Designing a nanobody against ribosomal protein eS6

The starting design is a nanobody that sits mainly on its CDR2 and CDR3 loops. Its target is small ribosomal subunit protein eS6 from Halalkalicoccus.

Target sequence: MADFKVVVSDPETGATYQRDVDGQDANRFLGRDLGEEVDGSAVGLSDYSLELTGGSDKAGRPLRSDVSGPNLKQVLLTGGTGYKPKRDGERKRVTVRGREISEEVVQINAKISAYGDESVEDLFSEGDEDDDDE

Starting nanobody: QVQLQESGGGLVQPGGSLRLSCAASGLSISSYNPSWYRQAPGKERELVATTFALIDFTQYADSVKGRFTISRDNAKNTVSLQMNSLKPEDTAVYYCNLRTVDSIDIEDYWGQGTQVTVSS

Co-folded model of the target and the binder:
Amino acid sequence: MADFKVVVSDPETGATYQRDVDGQDANRFLGRDLGEEVDGSAVGLSDYSLELTGGSDKAGRPLRSDVSGPNLKQVLLTGGTGYKPKRDGERKRVTVRGREISEEVVQINAKISAYGDESVEDLFSEGDEDDDDE
Amino acid sequence: QVQLQESGGGLVQPGGSLRLSCAASGLSISSYNPSWYRQAPGKERELVATTFALIDFTQYADSVKGRFTISRDNAKNTVSLQMNSLKPEDTAVYYCNLRTVDSIDIEDYWGQGTQVTVSS
Repeated sequence: MADFKVVVSDPETGATYQRDVDGQDANRFLGRDLGEEVDGSAVGLSDYSLELTGGSDKAGRPLRSDVSGPNLKQVLLTGGTGYKPKRDGERKRVTVRGREISEEVVQINAKISAYGDESVEDLFSEGDEDDDDE
Repeated sequence: QVQLQESGGGLVQPGGSLRLSCAASGLSISSYNPSWYRQAPGKERELVATTFALIDFTQYADSVKGRFTISRDNAKNTVSLQMNSLKPEDTAVYYCNLRTVDSIDIEDYWGQGTQVTVSS
């Protein structure tokens, strides 16, 4: 069964929020690629839309949008951006995970791409506690 | 220059305990997801435990659940692995690993390893 921790970024305020997602709501993320949009109701943001921007698997390996599918892939690095060879042209295999969300993922990074009428704070307090009615 | 240095390995009897430590320099561990891996002779390196920087999530290999505990101390810039109820099957070289918390720049750092031997 899928169980995700979704880190939601609000580009208008700069705030971030963490929401635990399981059951039917988690199923809305399975099979989606980084860059796709998901209905905000999956995290309690009715009438919002979220864009998937990143994530990490259970072993802490980041997802890569330029790698297709949900599986690990080894790539060879010979130098250049993001790679520091030890000596004289050494190549290094680096294992990355593809962009498709699977049950191997635990952390999903998303940003708000469309806003509904209610504020994020109001919607999230509705789902948390009974103290928001006082 | 980034360096990871493991310590705390050694020889211990079955049922005993060890605490491994991984001291990091050249980076702040608060920006990384730390893991412990181990490799026994003739076997592939396997994940033992991982904990996350941005979410409250910790994963253990089934073979060590309930016996091992990974922890991090951001102020001391160290990662630890408390190993209890040790078995001969836990004999291996244990490696500290740090991976980036985001998908933009991938960094993957390894320590040199520390030997753990469980034998009567």

Numbering runs sequentially along each chain and follows no antibody scheme. All structures and binding effects here are computed, not measured, and may be mistaken.

In CDR2, binder F52, L54, I55 and F57 cover a patch that includes target strand residues K5, Q18, S56, V106 and Q107. The target loop from K58 to R64 meets binder L47 in the framework, T50 and Q59 in CDR2, and R99, S103 and I106 in CDR3. Each candidate carries one or more swaps in the binder and is compared with the incumbent, the best design so far.

1. The first swap is F52D, and predicted binding worsens sharply. Binder F52 lies against target S56, K58, G60 and V106, whereas the variant has no reliable pose. Aspartate probably fails to replace the ring's broad nonpolar surface, and its charge is costly to bury.

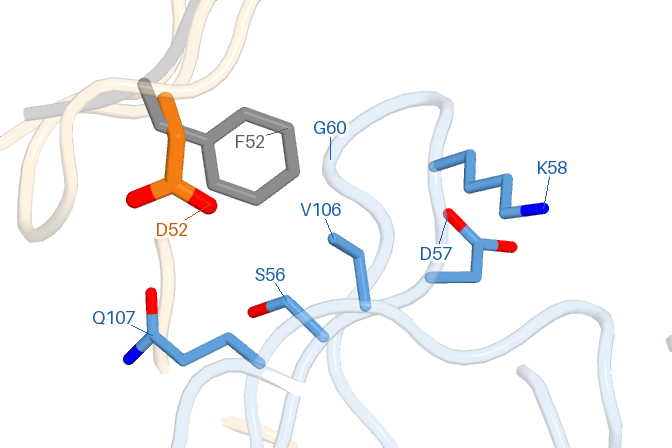
F52D overlaid on the earlier pose near target S56, K58, G60 and V106, with the old side chain gray, the new one orange and target residues blue. Each close-up shows one of several predicted models, with close polar atoms joined by dashes; a bond that most other predictions lack is treated as absent in the text.

2. Variant N33G is predicted to lower affinity greatly. Binder N33, in CDR1, only brushes target S56 and G60, yet with glycine the model cannot settle on a complex. Such light contact hardly explains the loss, though glycine may loosen the loop.

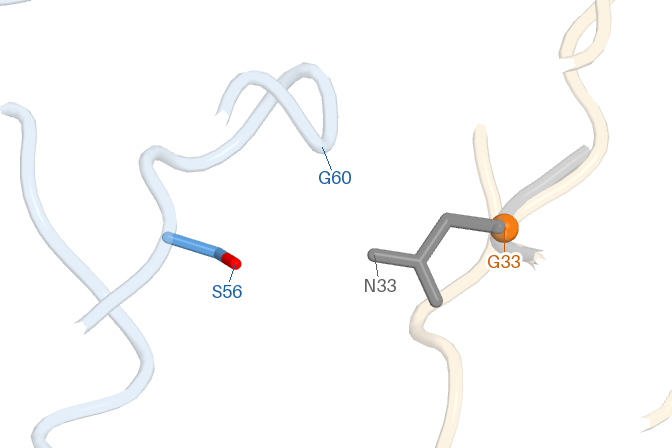
N33G overlaid on the earlier pose, beside target S56 and G60.

3. The R99E variant's engagement with the target likely fades severely. Binder R99 hydrogen-bonds to the backbone of target A59 and rests against R61. Glutamate might seem a good partner for that arginine, but no dependable pose emerges. Reach and hydrogen-bond donation may matter more here than opposite charge.

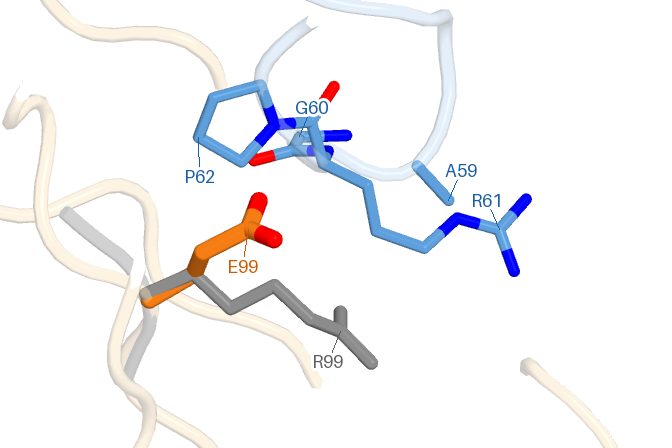
R99E overlaid on the earlier pose, beside target A59 to P62.

4. With F52L/L54F/F57Y, predicted binding worsens. Binder L52 merely grazes the patch that phenylalanine covered, and Y57 keeps target K58 and V106 but loses K5. Binder F54 trades packing on target Q107 for a backbone hydrogen bond to Q18, while binder N33 gains a bond to target S56. Thinner packing plausibly outweighs the new bonds, although no swap can be singled out.

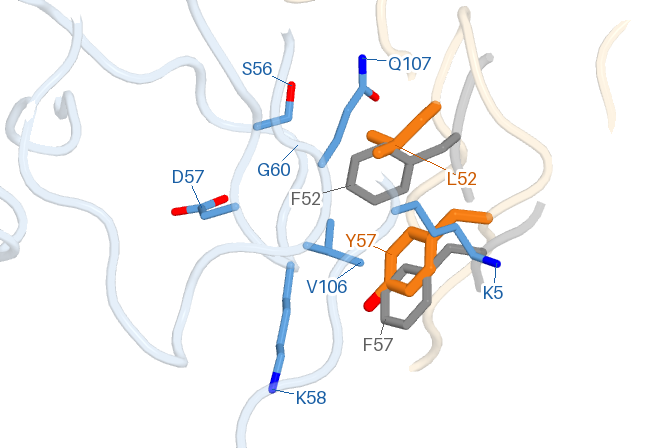
F52L and F57Y among target K5, S56, K58 and V106.

5. Variant S103N is predicted to preserve affinity. Binder S103 hydrogen-bonds to the backbone of target L63. Asparagine keeps that bond, adds others to target N109 and the G55 backbone, and touches G54. The cost of taking polar groups out of water may cancel the gain. The starting design remains the incumbent.

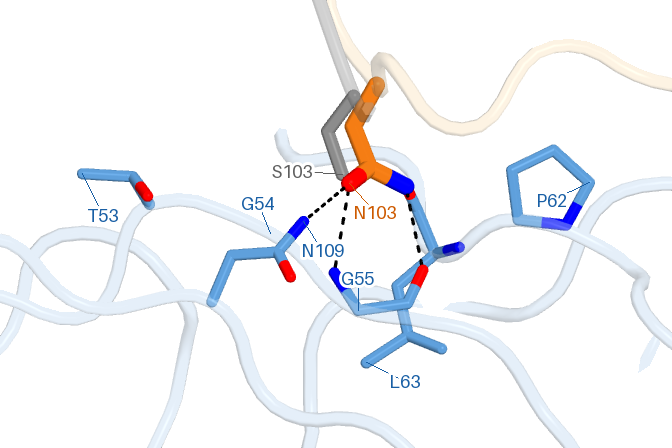
S103N with target G54, G55, L63 and N109.

6. The F52W variant's engagement likely fades badly. Tryptophan keeps position 52 aromatic, but the packing on target S56, K58, G60 and V106 gives way to an uncertain pose. Together with the aspartate result, this suggests a site that selects for shape as well as nonpolar character.

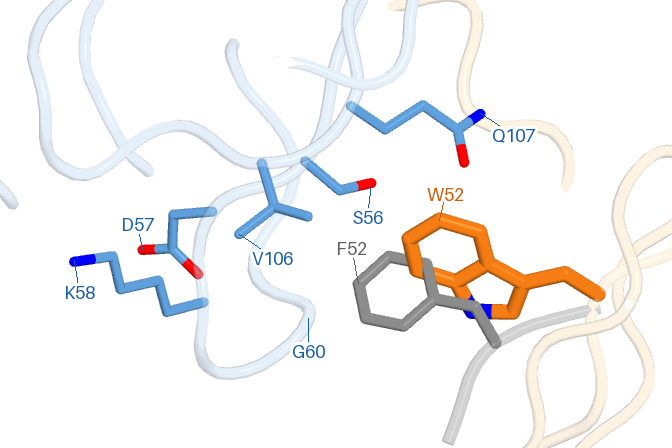
F52W near target S56, K58, G60 and V106.

7. With D108E, predicted binding improves. Binder D108, in CDR3, scarcely reaches target K92. Glutamate hydrogen-bonds to K92 through its own backbone and packs against target V94. The charge is unchanged, so the extra methylene probably helps CDR3 settle against this strand. This candidate becomes the incumbent.

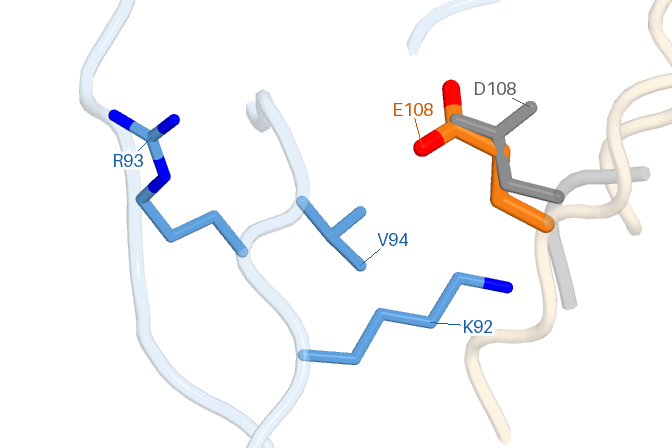
D108E beside target K92, R93 and V94.

8. Variant N33R/L54V/I55T is predicted to lower affinity greatly, and it has no trustworthy pose. In the incumbent, binder N33 and L54 make only light contacts, while I55 lies against target K5, Q18, V106 and Q107. Threonine offers less nonpolar surface there, and arginine may crowd position 33, but the effects cannot be separated.

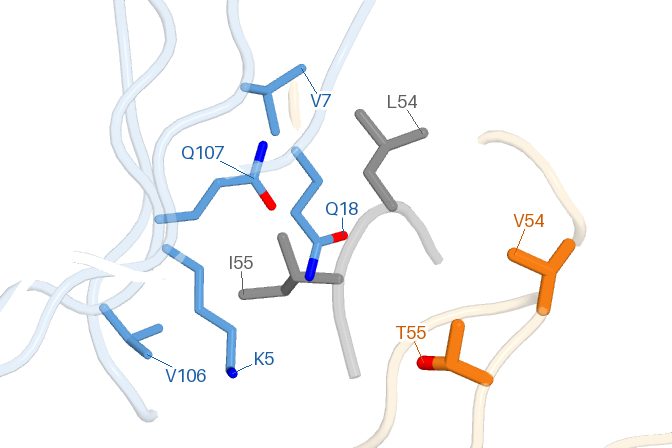
I55T and L54V overlaid on the earlier pose, near target K5, Q18, V106 and Q107.

9. The F52Y/I55V/Y109N variant's engagement likely fades steeply, and the model cannot place it with confidence. The swaps add a hydroxyl to binder F52, shorten I55 and remove a CDR3 ring that skims target G82 and K92. The first two look conservative, but both alter residues that pack around target V106, where the fit may be tight.

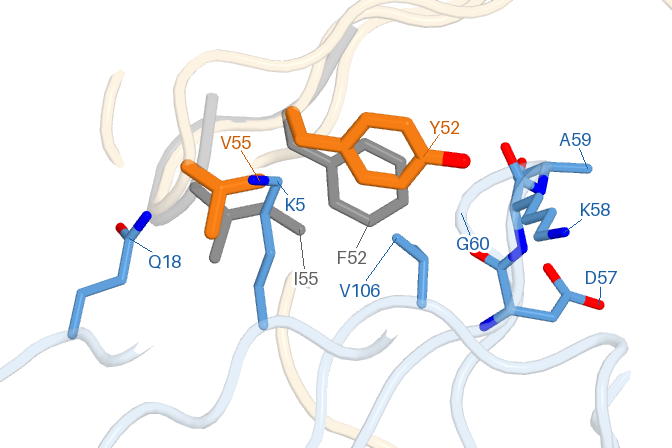
F52Y and I55V overlaid on the earlier pose, near target K5, Q18, K58 and V106.

10. With P34M/V101I/I106P, predicted binding improves. Binder I106 lay against target P62, R64 and L77, whereas proline sits on the strand valines V94 and V96. Binder position 101 shifts its faint contact to target P62, and position 34 stays off the interface.

Binder N33 now hydrogen-bonds to target S56 and the G60 backbone, and packs on G60. In exchange, binder T50 loses a bond to the target A59 backbone, F52 leaves target G60 and I55 leaves target V106. Proline may stiffen CDR3 while giving the valines a nonpolar partner, but the credit is shared. All three swaps enter the incumbent.

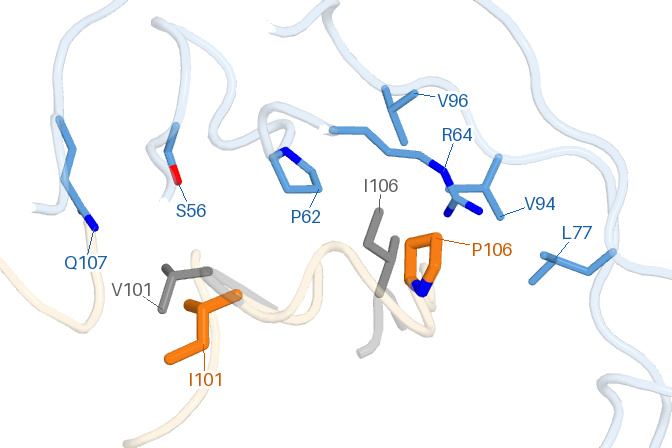
I106P and V101I with target P62, R64, L77, V94 and V96.

11. Variant F57R is predicted to lower affinity drastically. Binder F57 rests on target K5 and V106, and no credible pose survives its replacement. A ring suits valine and the hydrocarbon stem of lysine, whereas arginine probably packs less well and brings positive charge toward K5.

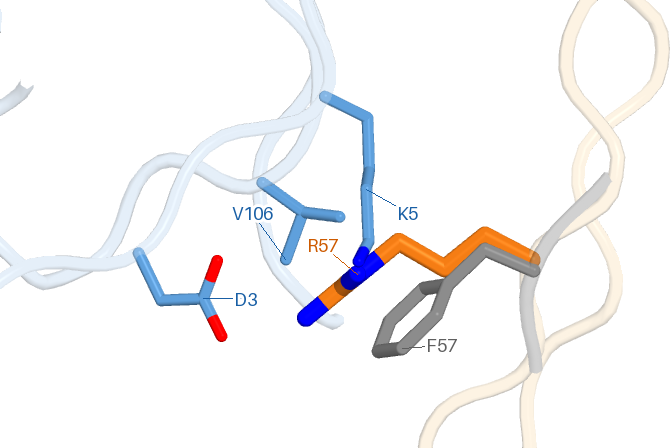
F57R overlaid on the earlier pose, near target D3, K5 and V106.

12. The N33G/I55M/R99Q variant's engagement likely fades severely, leaving the pose unresolved. Glycine cannot make binder N33's bonds to target S56 and G60, methionine reshapes the contact with target K5, Q18 and Q107, and glutamine shortens the reach toward target A59. N33G was damaging alone in an earlier background, so this says little about the other swaps.

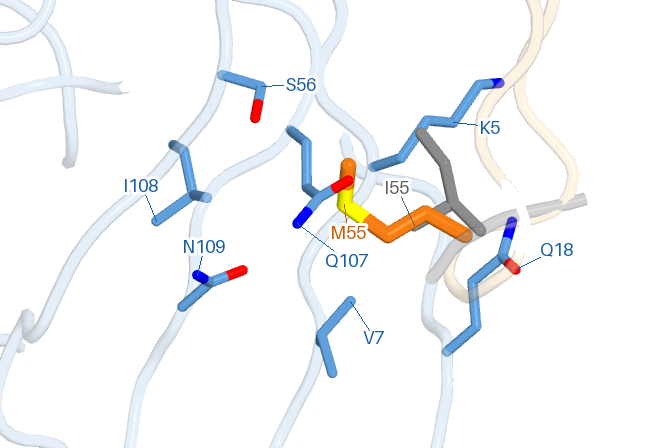
I55M overlaid on the earlier pose, near target K5, Q18 and Q107.

13. With R99W, predicted binding worsens. Tryptophan lies along target G60, R61 and P62 and removes the like-charge pairing with R61, but it loses the hydrogen bond to the A59 backbone. Binder P106 picks up target P62, while binder S103 loses its contacts with target P62 and R64. As with glutamate, relieving the repulsion apparently does not repay the loss of arginine's bond.

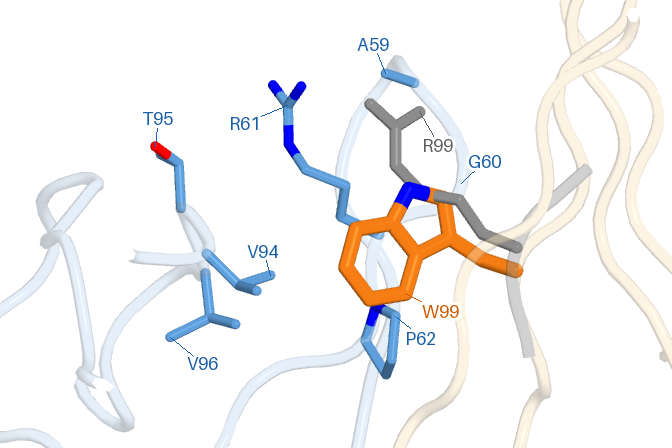
R99W along target A59, G60, R61 and P62.

14. Variant L27Y/Q59Y/T100F is predicted to leave affinity about the same. Binder Y27 just reaches target K86, Y59 rests on target K58 as glutamine did, and F100 grazes target P62 as threonine did. Binder T50 gains packing on target K58. The added rings seem to find little new surface, and the incumbent stays.

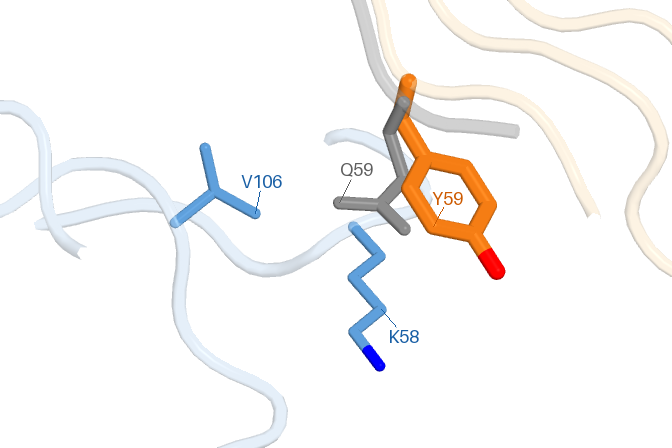
Q59Y beside target K58 and V106.

15. The L54Y/S103E/E107F variant's engagement likely fades greatly, with no dependable pose. Binder L54 only skirts target V7, Q18, Q107 and N109, and binder E107 has no lasting contact. Binder S103, however, nestles against target P62 and R64 and bonds to the L63 backbone. Glutamate may fit poorly there, although either new ring could also be responsible.

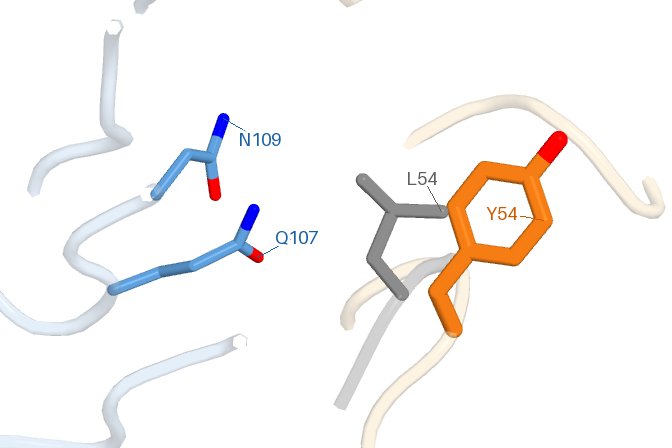
L54Y overlaid on the earlier pose, near target Q107 and N109.

16. With T50E/D56W/D105Y, predicted binding worsens sharply and the pose becomes uncertain. Binder T50 bonds to the backbone of target K58 and touches A59, binder D56 bonds through its backbone to target Q18, and binder D105 brushes target L77 and Y83. Every replacement is larger, so crowding is a plausible cause.

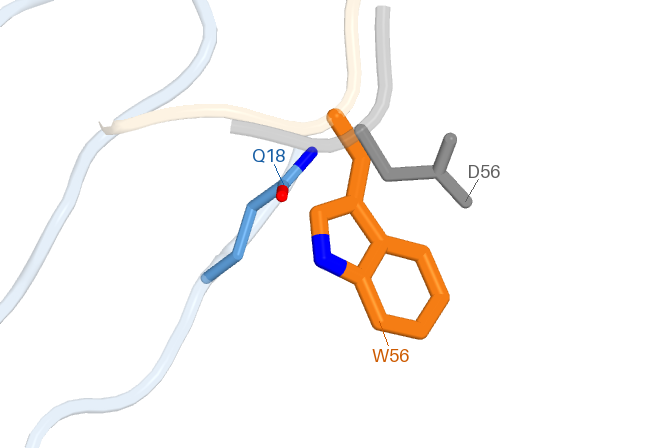
D56W overlaid on the earlier pose, beside target Q18.

17. Variant T100S is predicted to enhance affinity. Threonine and serine both make only glancing contact with target P62, so the contacts do not explain the gain. Losing a methyl group might ease the conformation of CDR3. The swap joins the incumbent.

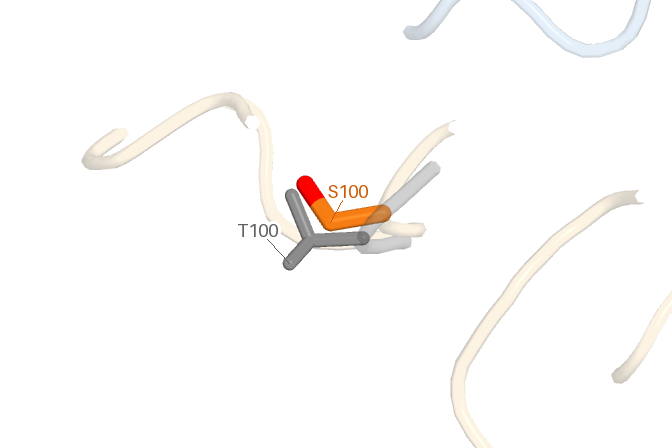
T100S, with no target residue close enough to be drawn.

18. The D56T/T58A/S103A variant's engagement likely intensifies. Binder T56 keeps its backbone bond to target Q18 and adds a side-chain bond to the same residue. Binder A103 gives up serine's bond to target L63 but keeps its packing on P62 and R64 and its backbone bond to R64. Binder position 58 stays clear of the target, and binder F52 loses touch with target K58. The new Q18 bond may contribute, though nothing isolates it. All three swaps are kept.

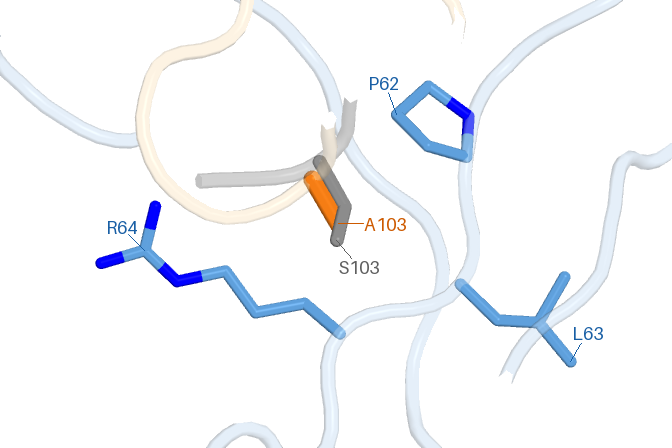
S103A beside target P62, L63 and R64.

That candidate is the best design overall. It carries P34M/D56T/T58A/T100S/V101I/S103A/I106P/D108E, has a confidently modelled interface and is predicted to bind far better than the start.

Final nanobody: QVQLQESGGGLVQPGGSLRLSCAASGLSISSYNMSWYRQAPGKERELVATTFALITFAQYADSVKGRFTISRDNAKNTVSLQMNSLKPEDTAVYYCNLRSIDAIDPEEYWGQGTQVTVSS

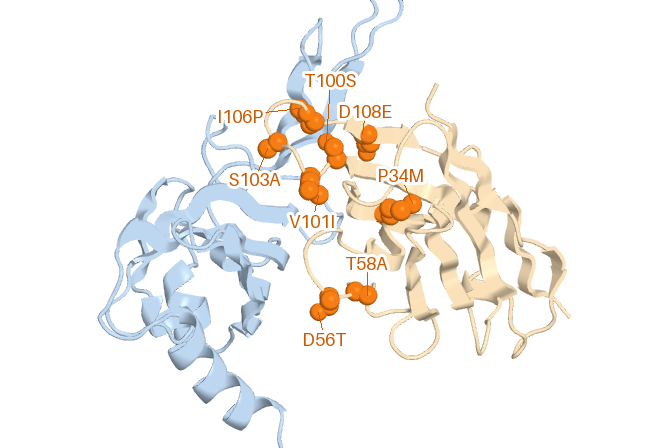
The final complex, with the target pale blue, the binder pale orange and side chains that differ from the start as orange spheres.

Against the target's K5, Q18, S56, V106 and Q107 patch, the predictions favor closely fitting nonpolar side chains: phenylalanine at binder positions 52 and 57 and, on less direct evidence, isoleucine at 55. Threonine at binder 56 adds a polar partner for target Q18.

Along the target's K58 to R64 loop, they favor hydrogen bonds to the backbone, supplied by binder N33, S35, T50 and R99. Arginine is preferred at 99 even beside target R61. Binder 103 accommodates serine, asparagine or alanine. Farther along CDR3, the favored design sets proline at 106 against target L77, V94 and V96, with glutamate at 108 beside target K92 and serine at 100.

The predictions argue against putting charge in place of either CDR2 phenylalanine, resizing binder F52, stripping N33 to glycine, or trading R99 for an acid or a large ring. Extra hydrogen bonds or aromatic bulk alone bring no assured gain in modelled binding.